User: What is the target, and where does the binder sit on it?

Advisor: The target is the ribosomal processing cysteine protease Prp from Peptoniphilaceae. The site is a helical surface that mixes hydrophobic side chains with polar and acidic ones.

User: Here is the target sequence: MVEVTLYREDDLYFGFSSKGHADYGDSEYDIVCAGVSILTQTLYFQAINNLGIAEGDIYDEQDSGYLKVVFKNKSDYIKLQDSFLFLIEGLSLLEKNYSEHVMLKVDNNSQEVG

And here is the starting design, an 84-residue minibinder: MSERSRRKEEFLRRAREIGRRVVEELAREFPEYRPLAERVAEFLLEILEALADRYGVGKGASEEFAEQVFRLLIQIAIEAARRQ

The two are predicted to dock like this:
Amino acid sequence: MVEVTLYREDDLYFGFSSKGHADYGDSEYDIVCAGVSILTQTLYFQAINNLGIAEGDIYDEQDSGYLKVVFKNKSDYIKLQDSFLFLIEGLSLLEKNYSEHVMLKVDNNSQEVG
Amino acid sequence: MSERSRRKEEFLRRAREIGRRVVEELAREFPEYRPLAERVAEFLLEILEALADRYGVGKGASEEFAEQVFRLLIQIAIEAARRQ
Repeated sequence: MVEVTLYREDDLYFGFSSKGHADYGDSEYDIVCAGVSILTQTLYFQAINNLGIAEGDIYDEQDSGYLKVVFKNKSDYIKLQDSFLFLIEGLSLLEKNYSEHVMLKVDNNSQEVG
Repeated sequence: MSERSRRKEEFLRRAREIGRRVVEELAREFPEYRPLAERVAEFLLEILEALADRYGVGKGASEEFAEQVFRLLIQIAIEAARRQ
């Protein structure tokens, strides 16, 4: 199971975390993990390559089976919303097709900081 | 057919054209990954359709946004596959 949590403050998405288990030999889990990784990396690179967000304004943390990305500067949140909506819809399609392997959550009024 | 439906159909037609072009460009550089690029492009079109349905064309479902995400997501998928 891959669990993705979207962080939201004042109706604006500003970050996410994903965590999962090692799941040896399950091809559907491998597909889900690849899809989540591709979608989340797309959000990160959209921000720095196309939205002009400085890497210093992004908190990112990565460990075995864990990824967290939080945008530090509230003035960047508006620019990011289309990218977060894309991520959410992509994750929702994965959840629809692989419901035993993906859980998507929204944490409203999050206090997450890097 | 409503005006909203016409705008959505036109957007998806143009997004499909963008996806084909990006696949051709990346497959020229990485020909062995054409099937992967095509499969990723199909997934992206499903996402873009869902965005257009939920929010309408112009909010997360624009041609500029579509081109940006086709290039990023397909490139990232190819690079991930090459590292295996």

How do they fit together?

Advisor: The structures and outcomes are all predictions, with no measured affinities behind them. The binder's second and third helices cover target residues including Ile38, Leu85, Phe86 and Leu93, and the loop between them lies by the target's Asp82. Each design is compared with the reference, the best design so far, beginning with the starting sequence. All mutations are in the binder.

User: What does Phe65Pro do in helix 3?

Advisor: The design ranks far lower. Phe65 rests against the target's Asp82, Ser83 and Phe86, and with proline no reliable pose emerges. Proline removes the aromatic ring and lacks the backbone NH used in helical hydrogen bonds, so both packing and helix may suffer.

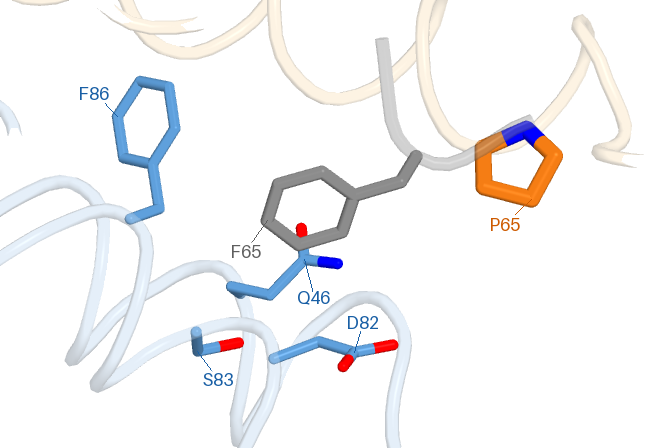
Phe65Pro is laid onto the reference pose near target Asp82, Ser83 and Phe86, with the old side chain gray, the new one orange and target residues blue. Each close-up shows one of several predicted models, with close polar atoms joined by dashes; only those that persist from model to model count as bonds in the text.

User: And Gly60Asn, in the loop?

Advisor: It is a much poorer predicted binder. The backbone of Gly60 hydrogen bonds to the target's Asp82, while the variant cannot be placed with confidence. Asparagine may fit this spot badly, but the contacts do not show why.

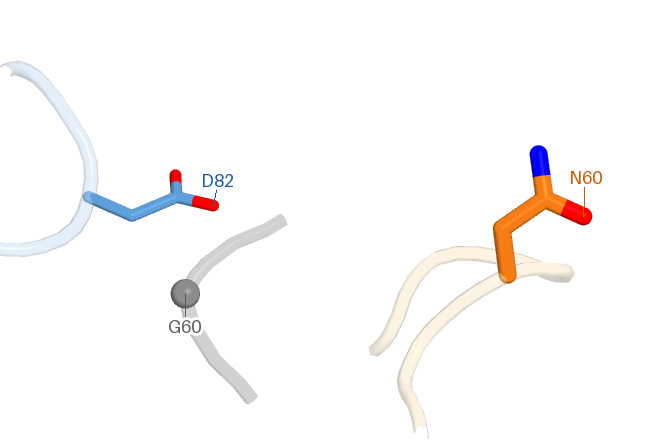
Gly60Asn is overlaid on the reference pose beside target Asp82.

User: How does Phe43Val fare in helix 2?

Advisor: It ranks about the same, so the reference stays. Phe43 reaches the target's Leu39, Gly90, Leu93 and Leu94, whereas valine only grazes Leu93. Binder Glu46 picks up target Leu93, and binder Ala77 leaves target Ile38. Despite its reach, the ring appears dispensable.

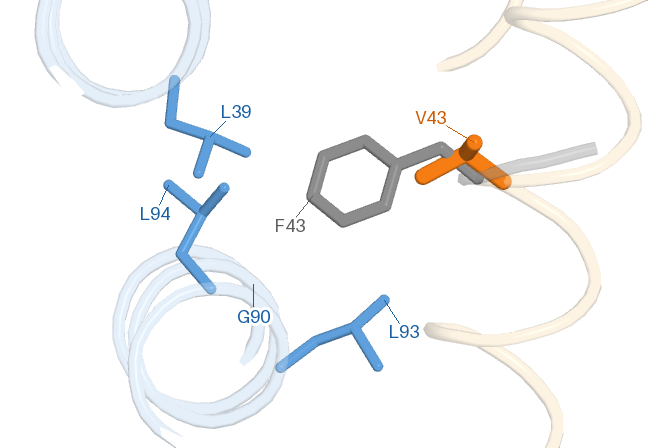
Phe43Val is shown with target Leu39, Gly90, Leu93 and Leu94.

User: What about Arg54Leu, further along that helix?

Advisor: This one ranks lower. Arg54 lies against the target's Glu89 and forms a salt bridge with it. Leucine cannot pair with a carboxylate, which probably accounts for the drop, and its pose is uncertain.

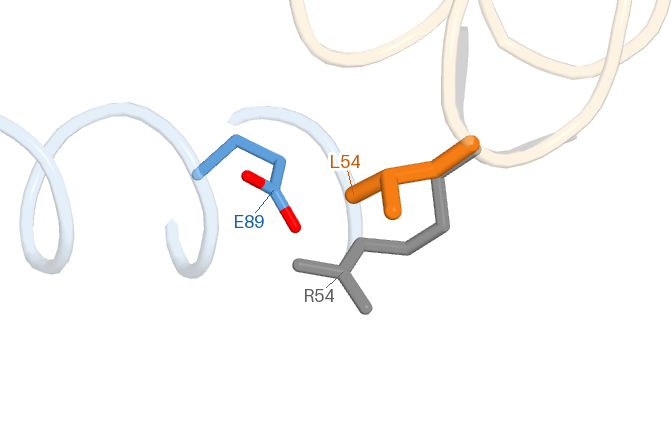
Arg54Leu appears beside target Glu89.

User: What happens with Lys59Arg in the loop?

Advisor: It is a better predicted binder and becomes the reference. Lysine only brushes the target's Asp82, but arginine forms a salt bridge with it and also leans on target Leu85. Its longer reach and broad guanidinium group likely make both possible.

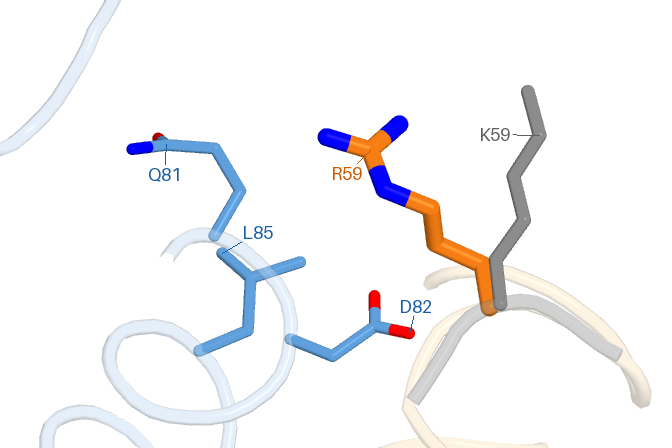
Lys59Arg is shown with target Gln81, Asp82 and Leu85.

User: How does Tyr55Val in helix 2 compare?

Advisor: It ranks far lower. Tyr55 sits against the target's Leu85, and the valine design has no dependable pose. Valine is short and branches close to the backbone, so it may fail to reach that leucine.

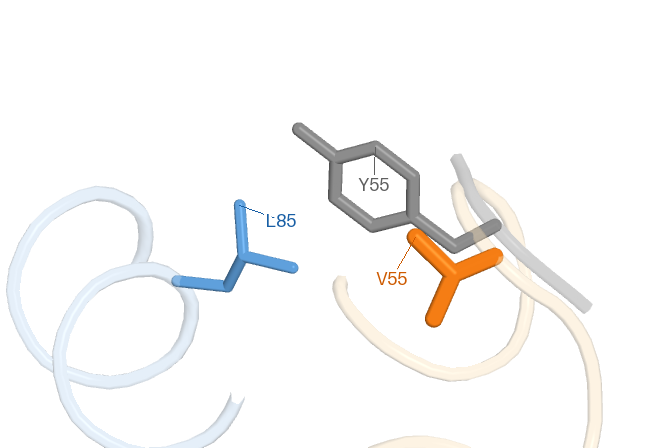
Tyr55Val is drawn next to target Leu85.

User: And Leu51Val, one turn earlier?

Advisor: The ranking is essentially unchanged, and the mutation is not kept. Leu51 touches the target's Leu85, Phe86 and Glu89, while valine retains only Glu89. Binder Tyr55 gains contact with that glutamate, perhaps compensating, although binder Phe43 loses target Gly90 and binder Ala77 loses target Ile38.

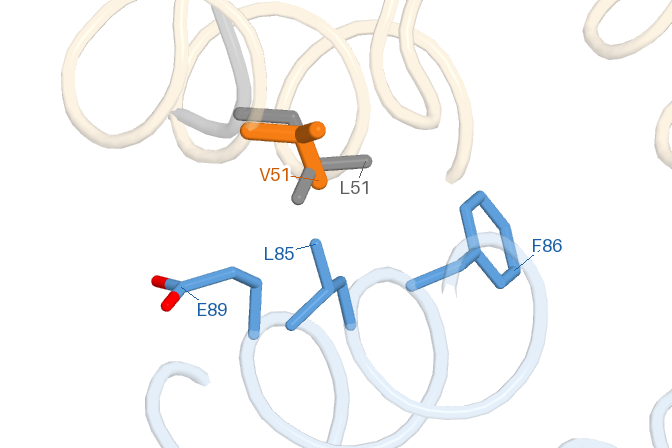
Leu51Val is shown with target Leu85, Phe86 and Glu89.

User: What does Arg59Leu do in the loop?

Advisor: It makes a far poorer predicted binder. Arg59 engages the target's Asp82 and Leu85, and with leucine there is no trustworthy pose. Leucine offers hydrophobic surface but no salt bridge, which suggests that positive charge matters here.

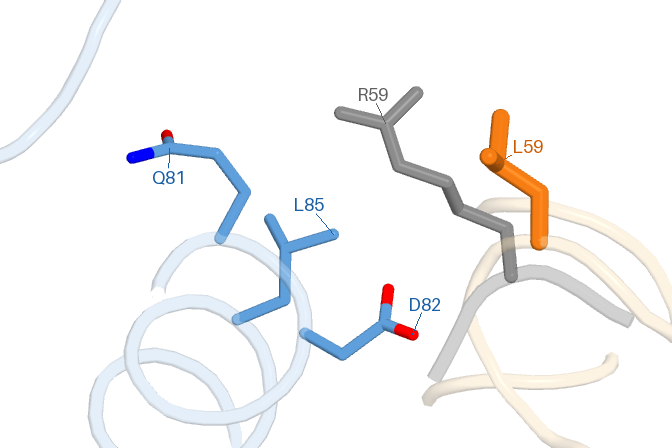
Arg59Leu appears with target Gln81, Asp82 and Leu85.

User: What about Ile76Leu in helix 3?

Advisor: It ranks about level with the reference, which stands. Both side chains meet the target's Gln41 and Thr42, but leucine trades target Ile38 for Phe45, and binder Ala77 also loses Ile38. A hydrophobic residue of equal size seems to serve equally well.

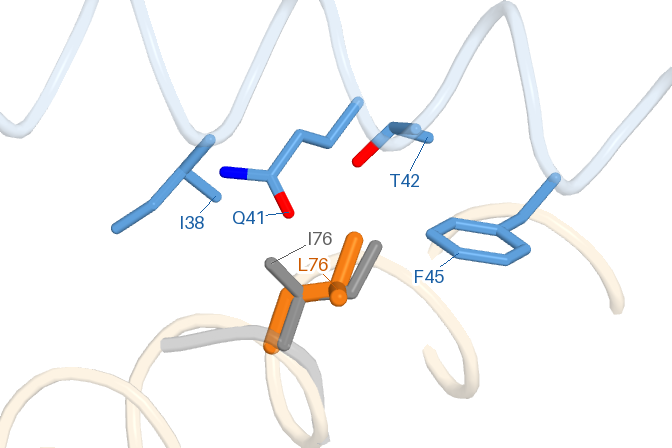
Ile76Leu is shown among target Ile38, Gln41, Thr42 and Phe45.

User: And Gln68Asn, in the same helix?

Advisor: That design ranks lower. Gln68 hydrogen bonds to the target's Gln46 and nestles against both Gln46 and Asn50, while asparagine keeps only Asn50. Being one methylene shorter probably puts its amide out of range. Binder Leu72 and Ala77 also lose target Thr42 and Ile38, respectively.

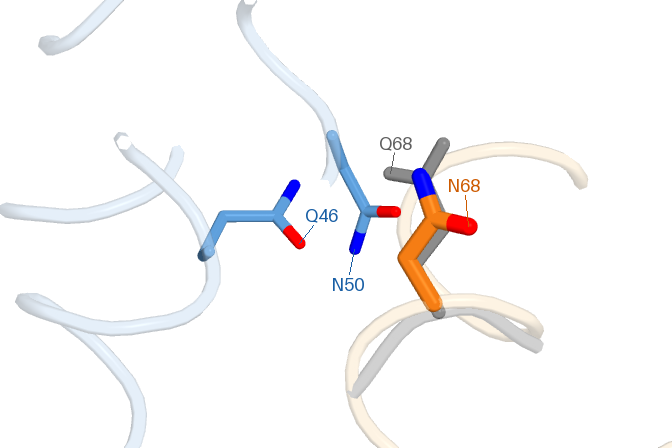
Gln68Asn is drawn with target Gln46 and Asn50.

User: How does Ile76Ala fare?

Advisor: Predicted binding is much poorer. Isoleucine covers the target's Ile38, Gln41 and Thr42, whereas the alanine design finds no convincing placement. Since leucine is tolerated, this helix 3 position seems to need more hydrophobic bulk than a methyl group supplies.

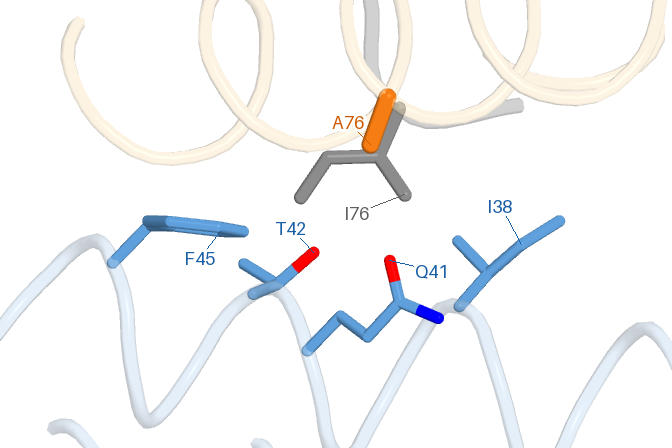
Ile76Ala appears among target Ile38, Gln41, Thr42 and Phe45.

User: What comes of Ala50Tyr in helix 2?

Advisor: It ranks far lower. Ala50 scarcely reaches the target's Glu89, and tyrosine leaves the pose in doubt. The large ring might crowd the interface, though no contacts confirm that.

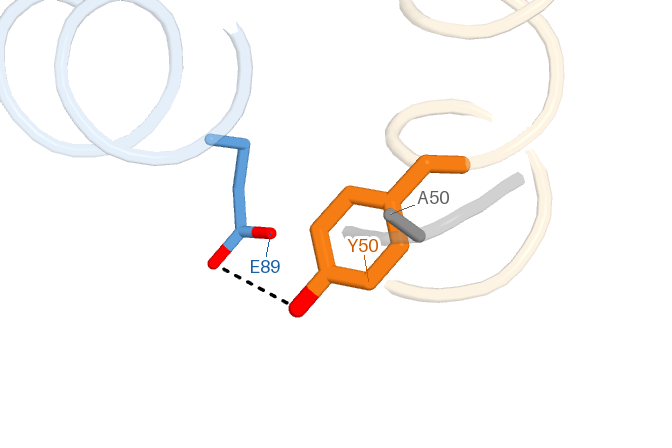
Ala50Tyr is shown beside target Glu89.

User: What about Gly60Pro in the loop?

Advisor: It ranks far higher and becomes the reference, carrying Arg59 with it. Glycine's backbone hydrogen bond to target Asp82 gives way to proline packing against target Asp82 and Leu85, while binder Leu48 loses target Phe86. The ring adds nonpolar surface and may hold the loop in a suitable shape, which asparagine would be less able to do.

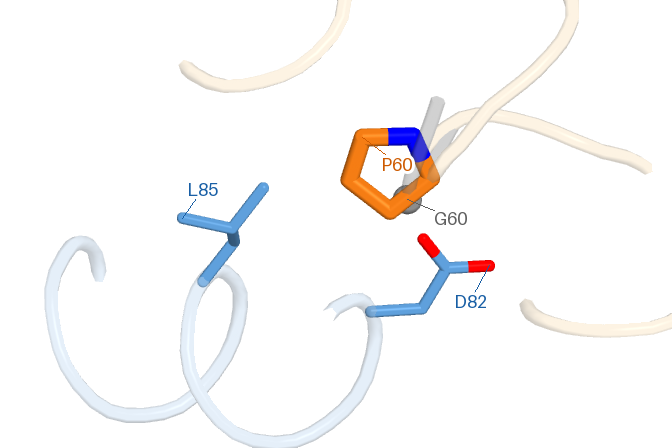
Gly60Pro is drawn with target Asp82 and Leu85.

User: And Val69Pro in helix 3?

Advisor: This is a far poorer predicted binder. Val69 presses on the target's Phe86, and the variant has no reliable pose. Proline within a helix tends to kink it, which could displace the neighboring interface residues too.

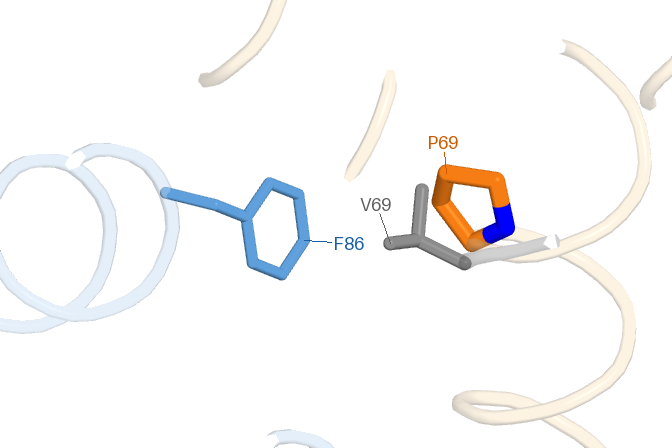
Val69Pro is laid onto the reference pose near target Phe86.

User: How does Leu73Met, a turn further on, compare?

Advisor: It ranks higher, so Met73 joins Arg59 and Pro60 in the reference. Leu73 contacts the target's Ile38, Leu39, Thr42 and Phe86, and methionine keeps all but Thr42. The contacts alone do not explain the gain, but a flexible, unbranched chain may fit this hydrophobic patch more comfortably.

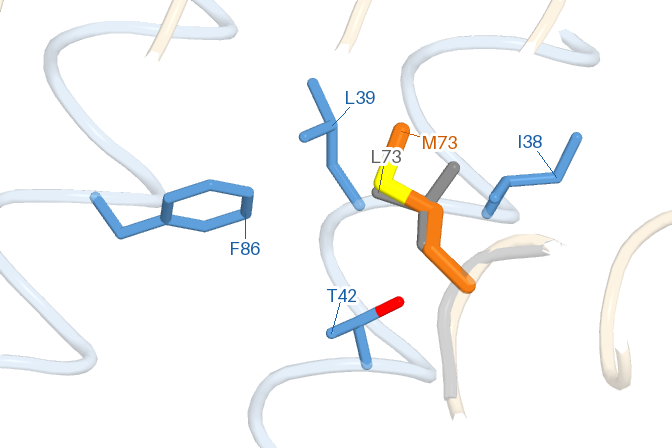
Leu73Met is shown with target Ile38, Leu39, Thr42 and Phe86.

User: What does Tyr55Lys do in helix 2?

Advisor: The design ranks lower. Tyrosine's contact with target Leu85 disappears, and lysine finds no lasting partner. Binder Arg59 also loses its packing and salt bridge with target Asp82, and binder Leu51 leaves target Phe86 as binder Leu48 returns to it. Together with the valine result, this suggests the ring both covers Leu85 and supports nearby contacts.

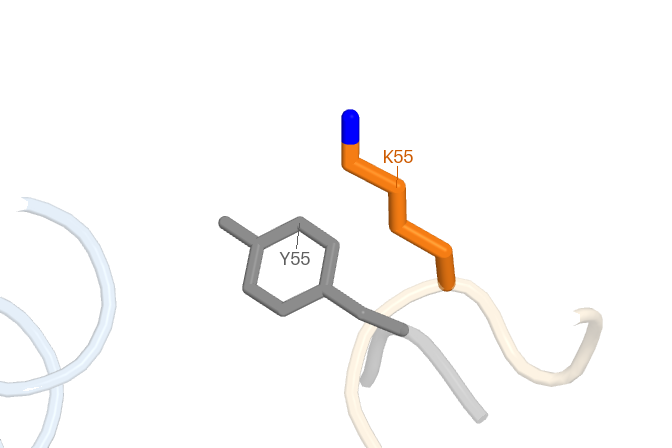
Tyr55Lys is shown with the old binder laid onto the new pose and no target residue near enough to draw.

User: And Ile47Lys, also in helix 2?

Advisor: It is a much poorer predicted binder. Ile47 sits among the target's Phe86, Glu89, Gly90 and Leu93, while the lysine design cannot be confidently positioned. Burying a charge in this largely nonpolar spot is probably costly, even with a glutamate nearby.

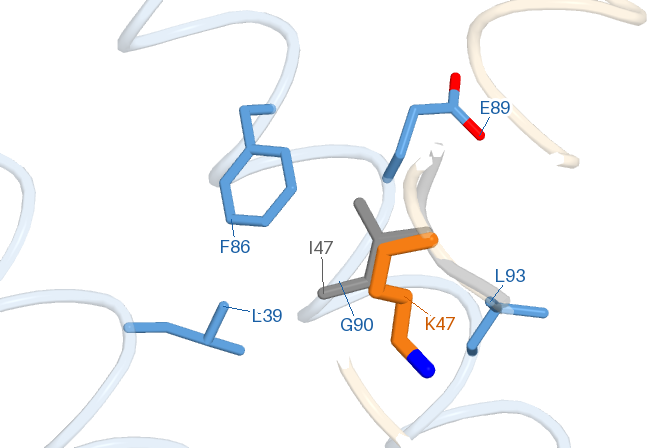
Ile47Lys appears with target Leu39, Phe86, Glu89, Gly90 and Leu93.

User: What happens with Arg54Pro?

Advisor: It ranks far lower. The salt bridge and packing with target Glu89 vanish, and proline makes no consistent target contact. Binder Arg59 and Pro60 lose their packing against target Asp82 and Leu85, respectively, though binder Leu48 regains target Phe86. Like leucine, proline removes the charge, and it may also distort helix 2 and the adjoining loop.

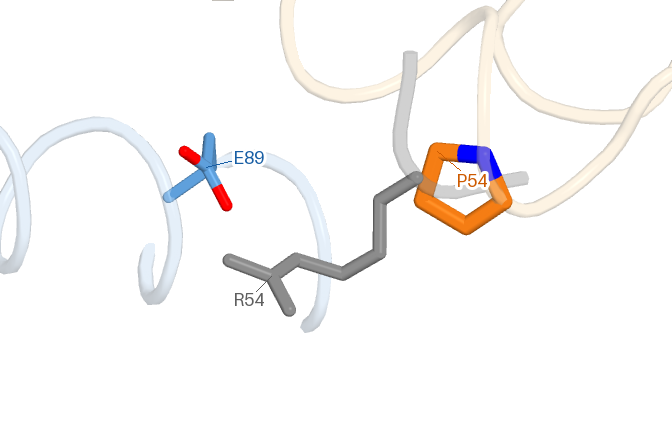
Arg54Pro is drawn beside target Glu89.

User: How about Phe43Asn in helix 2?

Advisor: The result is a poorer predicted binder. Phenylalanine lies across the target's Leu39, Gly90, Leu93 and Leu94, whereas asparagine keeps no stable hold on the target. Given that valine is tolerated, nonpolar character seems to count for more than size here.

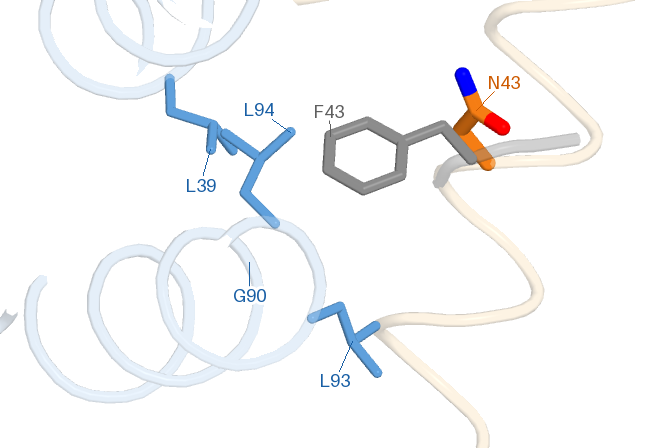
Phe43Asn is shown with target Leu39, Gly90, Leu93 and Leu94.

User: Which design is best overall?

Advisor: The one combining Lys59Arg, Gly60Pro and Leu73Met. It ranks far higher than the start, and its interface is predicted with confidence.

Its sequence is: MSERSRRKEEFLRRAREIGRRVVEELAREFPEYRPLAERVAEFLLEILEALADRYGVGRPASEEFAEQVFRLMIQIAIEAARRQ

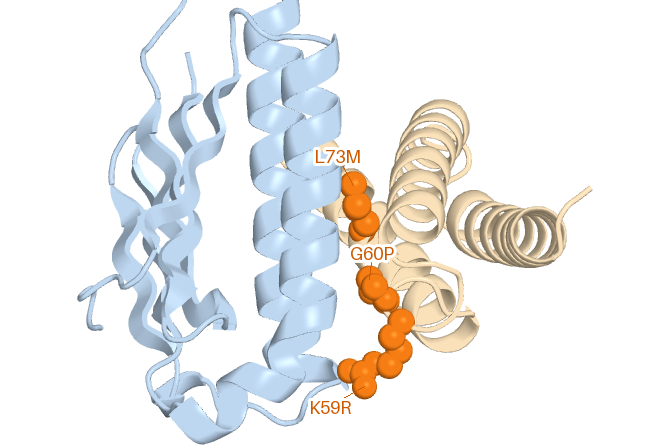
The whole complex shows the target in pale blue and the binder in pale orange, with the side chains from Lys59Arg, Gly60Pro and Leu73Met as orange spheres.

User: So what does this target want from a binder?

Advisor: The predictions favor a hydrophobic face around the target's Phe86, built from binder Ile47, Phe65, Val69 and Met73. They also favor a large aliphatic residue at binder position 76, a nonpolar one at 43, and tyrosine at 55 against target Leu85. Around that face, they prefer binder arginines at 54 and 59 to pair with target Glu89 and Asp82, glutamine at 68 to reach target Gln46, and proline at loop position 60.

Binder positions 43 and 51 each tolerate valine. The changes to avoid, by these predictions, are proline at the helical positions 54, 65 and 69, polar or charged replacements at 43, 47 and 55, loss of either arginine's charge, shorter side chains at 55, 68 and 76, asparagine at 60 and a bulky ring at 50.